The target is all-trans-phytoene synthase from Chloroflexota.

Target sequence: MYVTGFSGPEAIPYAVKLGVALQLTNILRDVGEDWAMGRLYLPLEELVDFGITESAIAEGNVDARWRAFMRFQIERVRRLYQESLPGIALLHRDGRLGIAAAAELYGAILNDLEAHGMDNLTRRSHLSAGDKLRLLPGIWRRAMFTGY

Starting minibinder: QEKEELRVAVRGFRNFLPDFVSDVKDDVTELLTDARDDDDDDDDDDDDDDDDETEFIAFLLLFAASILEASIERFLRELQKYLQ

Structure prediction before any mutation:
């Protein structure tokens, strides 16, 4: 019987929220790169709702509509991260650090996107080596000791 | 329980892990390349304190990545059982 990872099925809904948040973070980070490969993974109905055209994406046009669209997307992804965090306490202790780091490091990519004017069309958001090292002690403290 | 939502979530974790590991490896490569270039440009022969610090930082990043990778792989193996 495996006791590592998580203690039972009650962690599954939280794992779903986190996994979706990770996938959406990837999509938001990589819009320009995906477009260069002929791919668009953003929700098409929501693009239409915000008045964003494929030609605006192709031209790399980071305007007020794009920034409003990205704020909407980022808020939704942050809500998913936040709603996933109670699931960390349901994991066995040796599994908590990796999951907490996934949530917080990828969540911090959204901060970088905001700090650079929502430009995911000509720029790829990332965390520097220093950013990772700066964040890890707090992640460790929350995952192992103080909780979320 | 709806297994399709779980399949989407598993895909998110599977995409995250190699992406993160690759990003850390890129960080390490950049750090070690920058340190090597600086060493060769200067005639000053020293104990290379900068090189030691850079290698320690690279080790810390790789060590942290390996711990996170192992933790997430164990979690993914448990999650996969619920898809069977």
């Amino acid at each position: 019987m495996y006791v590592t990872g998580f203690s039972g099925p009650e962690a599954i809904p939280y794992a779903v929220k986190l996994g979706v948040a990770l996938q959406l973070t990837n999509i938001l980070r990589d819009v320009g790169e995906d477009w260069a490969m002929g791919r668009l993974y953003l929700p098409l109905e929501e693009l239409v709702d915000f008045g964003i055209t494929e030609s605006a994406i192709a031209e790399g046009n980071v305007d007020a509509r794009w920034r409003a669209f990205m704020r909407f997307q980022i808020e939704r992804v942050r809500r998913l991260y936040q709603e996933s965090l109670p699931g960390i306490a349901l994991l066995h202790r040796d599994g908590r650090l990796g999951i907490a780091a996934a949530a917080e490091l990828y969540g911090a990519i959204l901060n970088d996107l905001e700090a650079h004017g929502m430009d995911n069309l000509t720029r790829r958001s990332h965390l520097s080596a220093g950013d990772k090292l700066r964040l890890l002690p707090g992640i460790w403290r929350r995952a192992m000791f103080t909780g979320y | 329980q709806e297994k399709e939502e779980l399949r989407v979530a598993v895909r998110g974790f599977r995409n995250f892990l190699p992406d993160f590991v690759s990003d850390v490896k890129d960080d390490v490569t950049e750090l070690l390349t920058d340190a090597r270039d600086d060493d060769d440009d200067d005639d000053d022969d020293d104990d290379d304190d900068d090189d030691d610090e850079t290698e320690f930082i690279a080790f810390l990043l790789l060590f942290a990545a390996s711990i996170l990778e192992a933790s997430i792989e164990r979690f993914l193996r448990e999650l996969q059982k619920y898809l069977q």

All structures and effects described here come from a prediction model, not from experiments, and real binding may differ.

## Step 1: E78R

E78, on the binder's second helix, rests against F6 in a target loop. Changing it to arginine gives a predicted gain, and the change enters the baseline. R78 lies against target H92 and forms a salt bridge with D94, which binder R74 now pairs with too. A positive charge probably suits this acidic spot, enough to outweigh the loss of the hydrogen bond from binder N15 to target Q23.

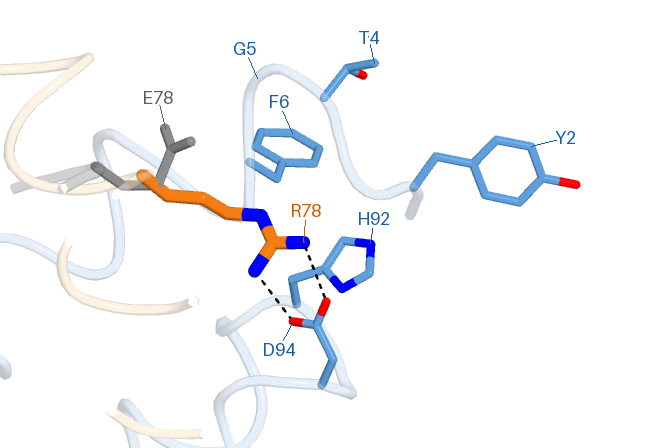
E78R near target F6, H92 and D94, with the old side chain in gray, the new one in orange and target residues in blue. Throughout, dashed lines are the polar contacts of just the one model drawn; the text follows the consensus of the predictions, so the two can differ.

## Step 2: L6I

Near the start of the first helix, binder L6 touches target I12 in the current baseline. With isoleucine here, computed binding goes up, and the baseline now carries E78R+L6I. I6 meets the same target residue, while binder A9 and F13 lose touch with target G19. The contacts do not explain the improvement.

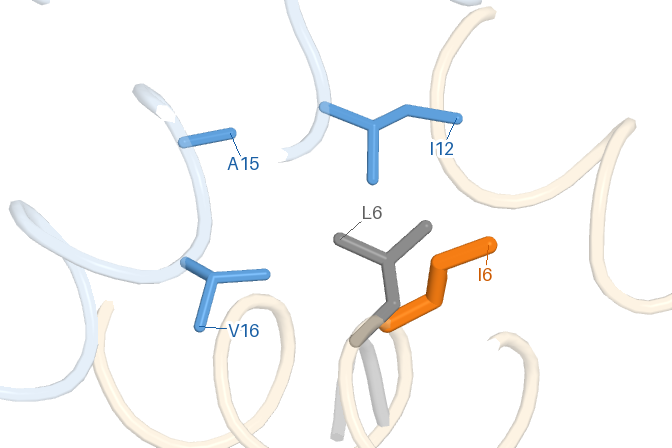
L6I beside target I12, A15 and V16.

## Step 3: G12P

Binder G12, in the first helix, only grazes target G19, L22 and Q23. Proline is predicted to diminish binding and is not kept. P12 does settle against G19 and Q23, but binder R11 loses target Q23 and binder F16 loses target L22. Proline lacks the backbone NH that a helix uses for hydrogen bonding, so it may distort this stretch and displace its neighbors.

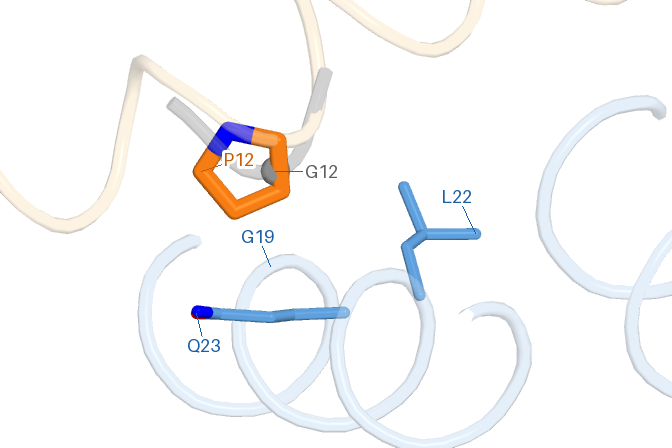
G12P facing target G19, L22 and Q23.

## Step 4: I57Q

I57, early in the binder's second helix, makes only marginal contact with target L133. Predicted affinity is about the same with glutamine, so the baseline keeps I57. Q57 sits more fully against L133, and binder L61 and R78 pick up target K132 and F6, respectively. Added contact evidently need not bring a predicted gain.

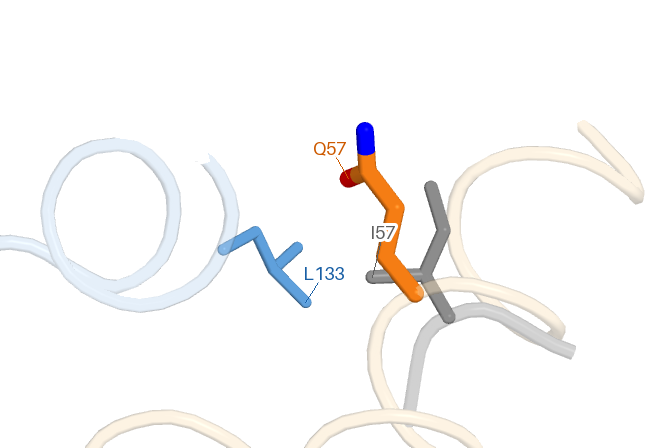
I57Q next to target L133.

## Step 5: R74H

On the second helix, binder R74 lies against target D94, forms a salt bridge with it and hydrogen-bonds to its backbone. The change to histidine brings a predicted loss, and R74 stays. H74 has no lasting contact with the target, and the bridge from binder R78 to D94 disappears as well. Histidine is shorter and mostly uncharged at neutral pH, which likely leaves it unable to replace arginine here.

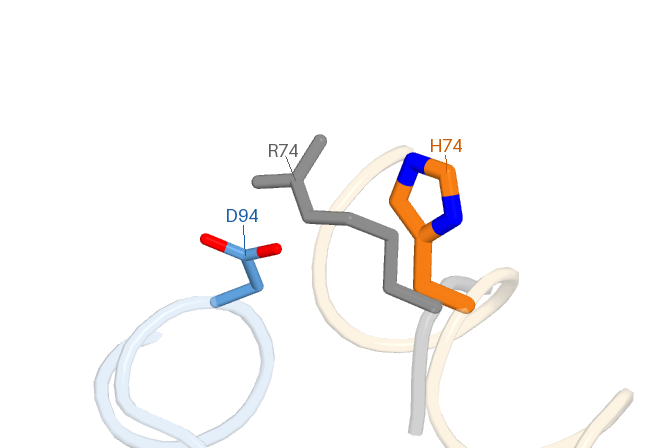
R74H with target D94.

## Step 6: E5Q

Binder E5 leans on target V16 from the start of the first helix. Glutamine, similar in size but neutral, leaves computed binding essentially level and is not adopted. Q5 only brushes V16, which suggests that neither the negative charge nor a close fit matters much at this position.

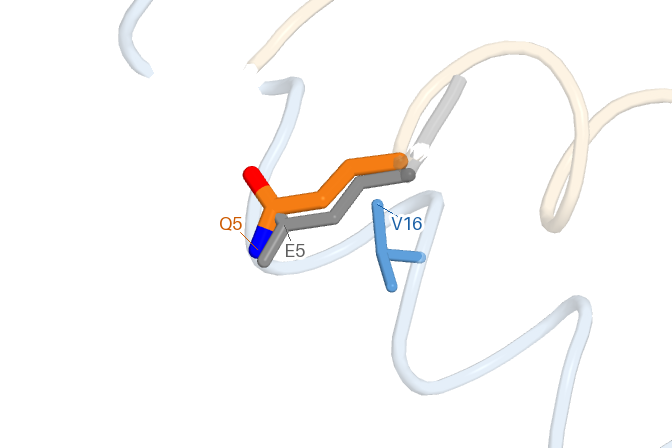
E5Q beside target V16.

## Step 7: S71N

S71, on the binder's second helix, hydrogen-bonds to the target backbone at D94, G95 and G98. With asparagine, computed binding goes down, so the baseline retains serine. N71 presses against G95 and G98 but keeps the hydrogen bond only to G98. Binder R74 also loses its close fit against D94, and R78 loses its salt bridge. The larger side chain probably fits poorly so near the target backbone and disturbs the adjoining charge pairs.

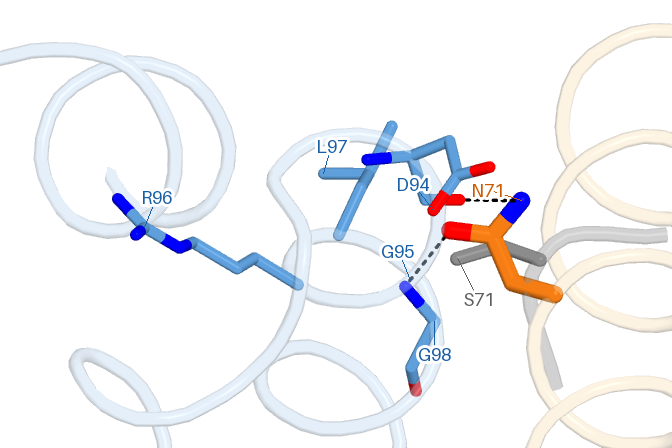
S71N along the target stretch from D94 to G98.

## Step 8: F20E

Binder F20, in the first helix, rests against target L105 and K132. Glutamate causes a large predicted loss and is discarded. The model no longer places the binder on the target with any confidence, so there are no new contacts to interpret. Although glutamate could in principle pair with K132, the site likely needs a nonpolar side chain to cover L105 and the lysine's hydrocarbon stem, where burying a charge would be costly.

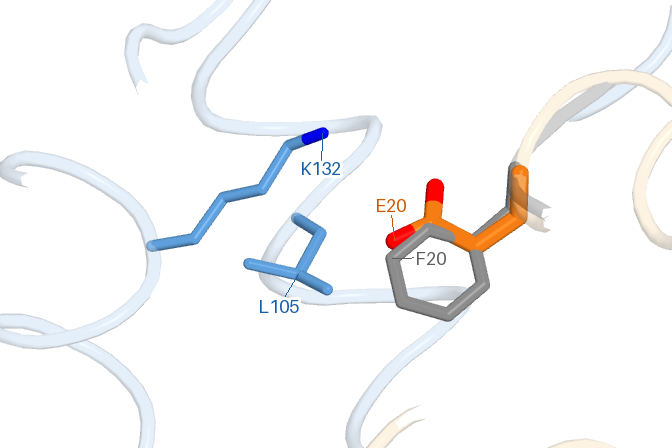
F20E with target L105 and K132.

## Step 9: D38L

D38 lies in the binder's long aspartate run, at the far end of the first helix, and has no stable target contact. Leucine makes no appreciable difference to predicted affinity, and the baseline is unchanged. L38 also stays clear of the target, so its hydrophobic side chain presumably has nothing there to cover.

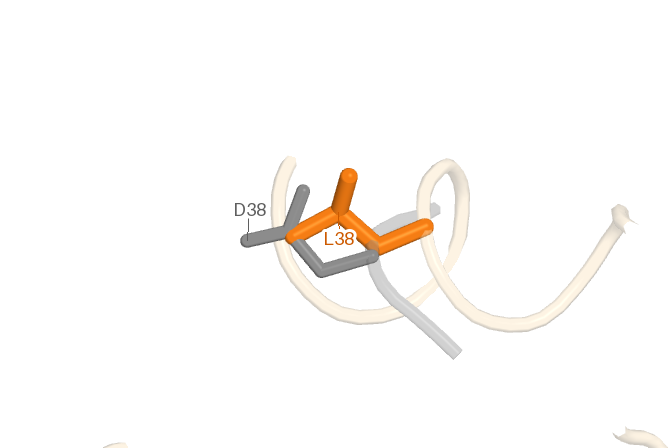
D38L, with no target residue close enough to draw.

## Step 10: R36A

Binder R36, just before the aspartate run, likewise makes no lasting contact with the target. Computed binding holds steady when it is trimmed to alanine, and the change is not carried forward. A36 is also off the interface. This arginine, unlike R74, has no target partner to lose.

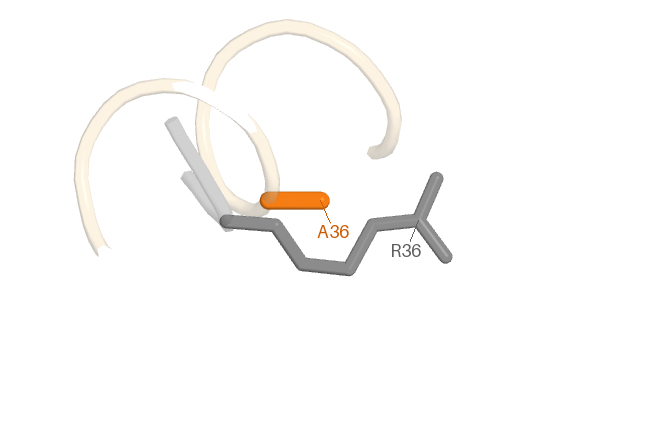
R36A, with no target residue within drawing range.

## Step 11: R78E

Binder R78 touches target H92 and pairs with D94, and this step restores the original glutamate with I6 now in place. Predicted affinity is lower, so R78 remains. E78 lies against target T4 and F6 and gives up both H92 and the salt bridge. The result agrees with step 1 and supports a preference for positive over negative charge near D94.

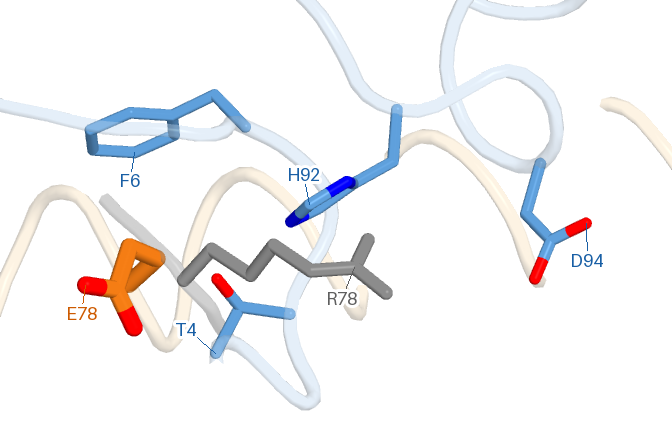
R78E among target T4, F6, H92 and D94.

## Step 12: D51V

D51, near the end of the aspartate run where the binder's second helix begins, does not engage the target. The change to valine is neutral for computed binding and is left out. V51 finds no target partner either, so this position seems too remote for the swap to matter.

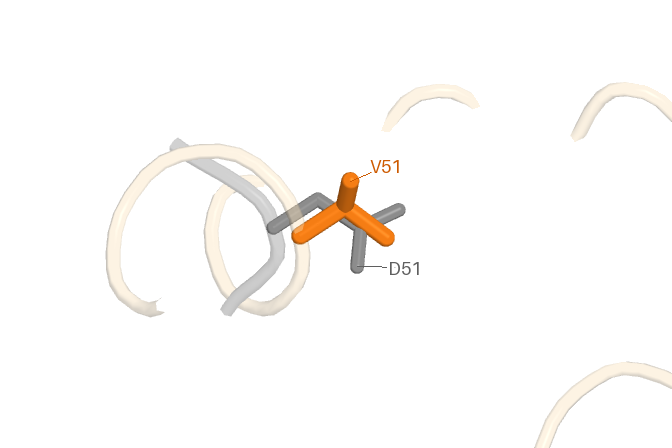
D51V, with no target residue near enough to show.

## Step 13: R11K

On the first helix, binder R11 lies alongside target Q23. Lysine yields neither a predicted gain nor a loss, and the baseline keeps arginine. K11 makes the same contact, suggesting that either long, positive side chain serves and that arginine's guanidinium group is not needed.

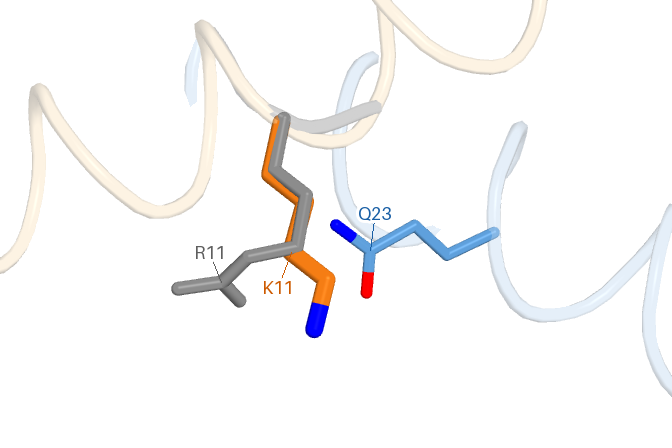
R11K next to target Q23.

## Step 14: F13L

Binder F13 reaches from the first helix into a hydrophobic patch formed by target L18, L22 and I99. Predicted affinity hardly moves with leucine, and F13 is retained. L13 keeps L22 and I99 but misses L18, while binder A9 and Y82 lose target V16 and I12, respectively. A smaller nonpolar side chain apparently covers enough of the patch without an aromatic ring.

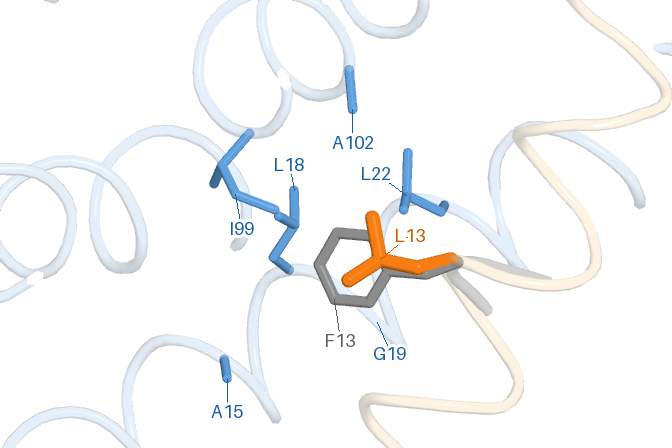
F13L with target A15, L18, G19, L22, I99 and A102.

## Step 15: I72Y

I72, on the binder's second helix, touches only target G98. Tyrosine is predicted to boost binding and joins the baseline, which becomes E78R+L6I+I72Y. Y72 spans G98, I99 and A102. Glycine and alanine leave a shallow area on the target helix that a flat ring plausibly fills better than isoleucine does.

Contacts along the first helix shift too. Binder V8 gains target V20 and Q23, and A9 regains G19, while I6 leaves target I12 and both F20 and V24 leave target K132. This adjustment may also contribute.

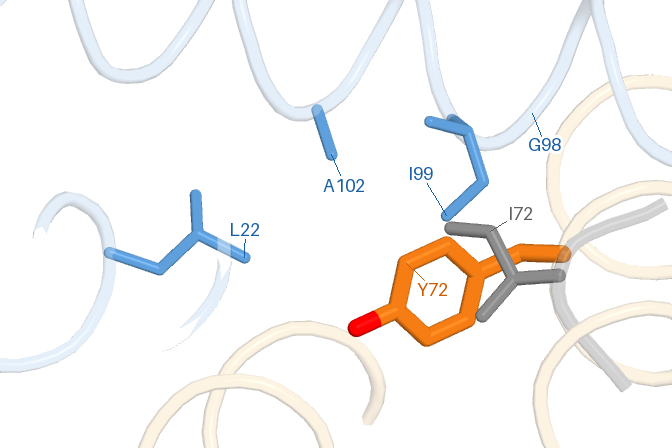
I72Y facing target L22, G98, I99 and A102.

## Step 16: K25L

Binder K25 belongs to the first helix but has no persistent contact with the target. Leucine leaves predicted affinity about where it was and is not taken up. L25 makes no contact either. Although nearby D23 and D27 reach the target, this position probably points away from it.

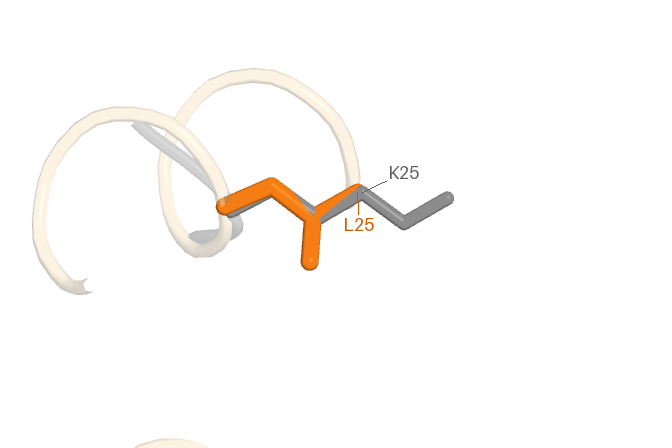
K25L, with no target residue close enough to appear.

## Step 17: Y72M

Binder Y72 covers target G98, I99 and A102. Replacing it with flexible, nonpolar methionine results in a predicted loss, so tyrosine stays. M72 holds G98 and I99 but not A102, and the contact changes along the first helix seen in step 15 reverse. Since both isoleucine and methionine miss A102 and fall short of tyrosine, the ring's breadth likely matters more than hydrophobicity alone.

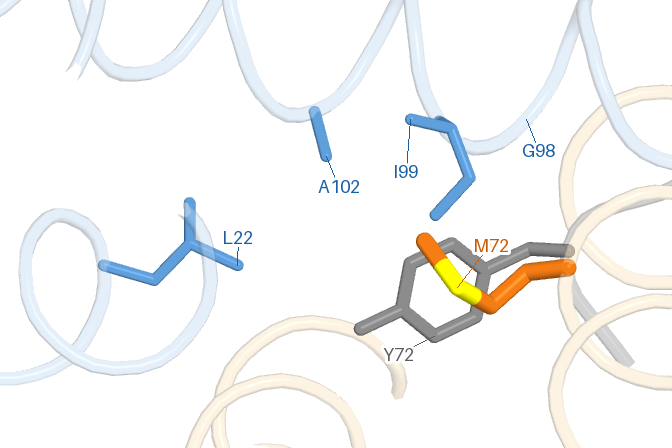
Y72M with target L22, G98, I99 and A102.

## Step 18: L60I

L60, on the binder's second helix, just skims target L133. Computed binding is effectively unchanged with isoleucine, and the baseline keeps leucine. I60 makes the same faint contact, so the position of the side chain's branch seems unimportant at this edge of the interface.

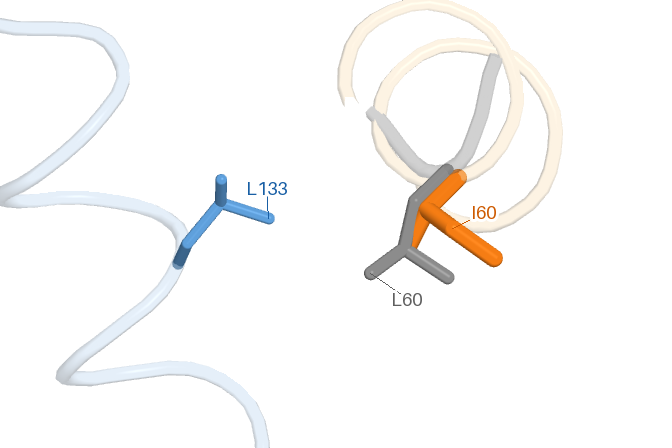
L60I beside target L133.

## The final design

The best design overall is E78R+L6I+I72Y. It shows a large predicted gain over the starting minibinder, and its interface is modelled with confidence.

Final sequence: QEKEEIRVAVRGFRNFLPDFVSDVKDDVTELLTDARDDDDDDDDDDDDDDDDETEFIAFLLLFAASILEASYERFLRRLQKYLQ

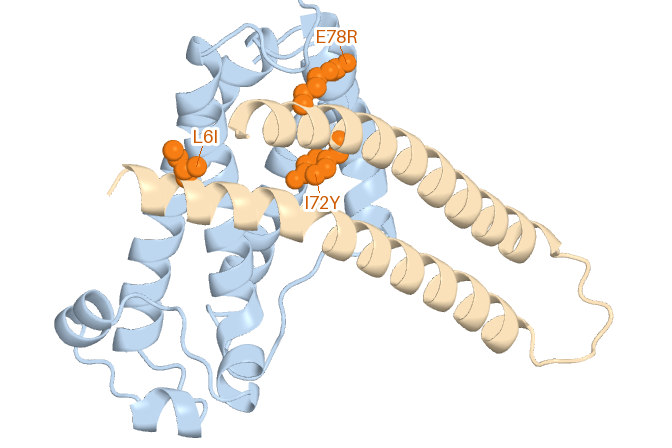
The whole final complex, with the target in pale blue, the binder in pale orange and side chains that differ from the start as orange spheres.

## What the target wants

The predictions favor a hydrophobic center with well-placed charges around it. On the binder's first helix, F20 against target L105 is the most sensitive position tested and appears to need a nonpolar side chain. Position 13, facing target L22, accepts phenylalanine or leucine. On the second helix, position 72 does best with a broad tyrosine ring across target G98, I99 and A102.

Around target D94, the model prefers arginine at binder positions 74 and 78, and a small serine at 71 that hydrogen-bonds to the target backbone. Isoleucine is favored over leucine at binder position 6, for no clear structural reason.

Other modelled contacts are worth preserving, though no change tests them directly. Binder D19 pairs with target R29 and R124, and binder D23 and D27 pair with target K132. Binder F16 covers target A102 and Y106, L61 meets target L133, L68 meets target L97 and A101, and F75 sits against target F6, L91 and I99.

The predictions argue against glutamate at binder positions 20 and 78, proline at 12, asparagine at 71, histidine at 74 and the narrower isoleucine or methionine at 72. The changes tried at peripheral positions 5, 11, 57 and 60, and away from the target at 25, 36, 38 and 51, offer no computed advantage.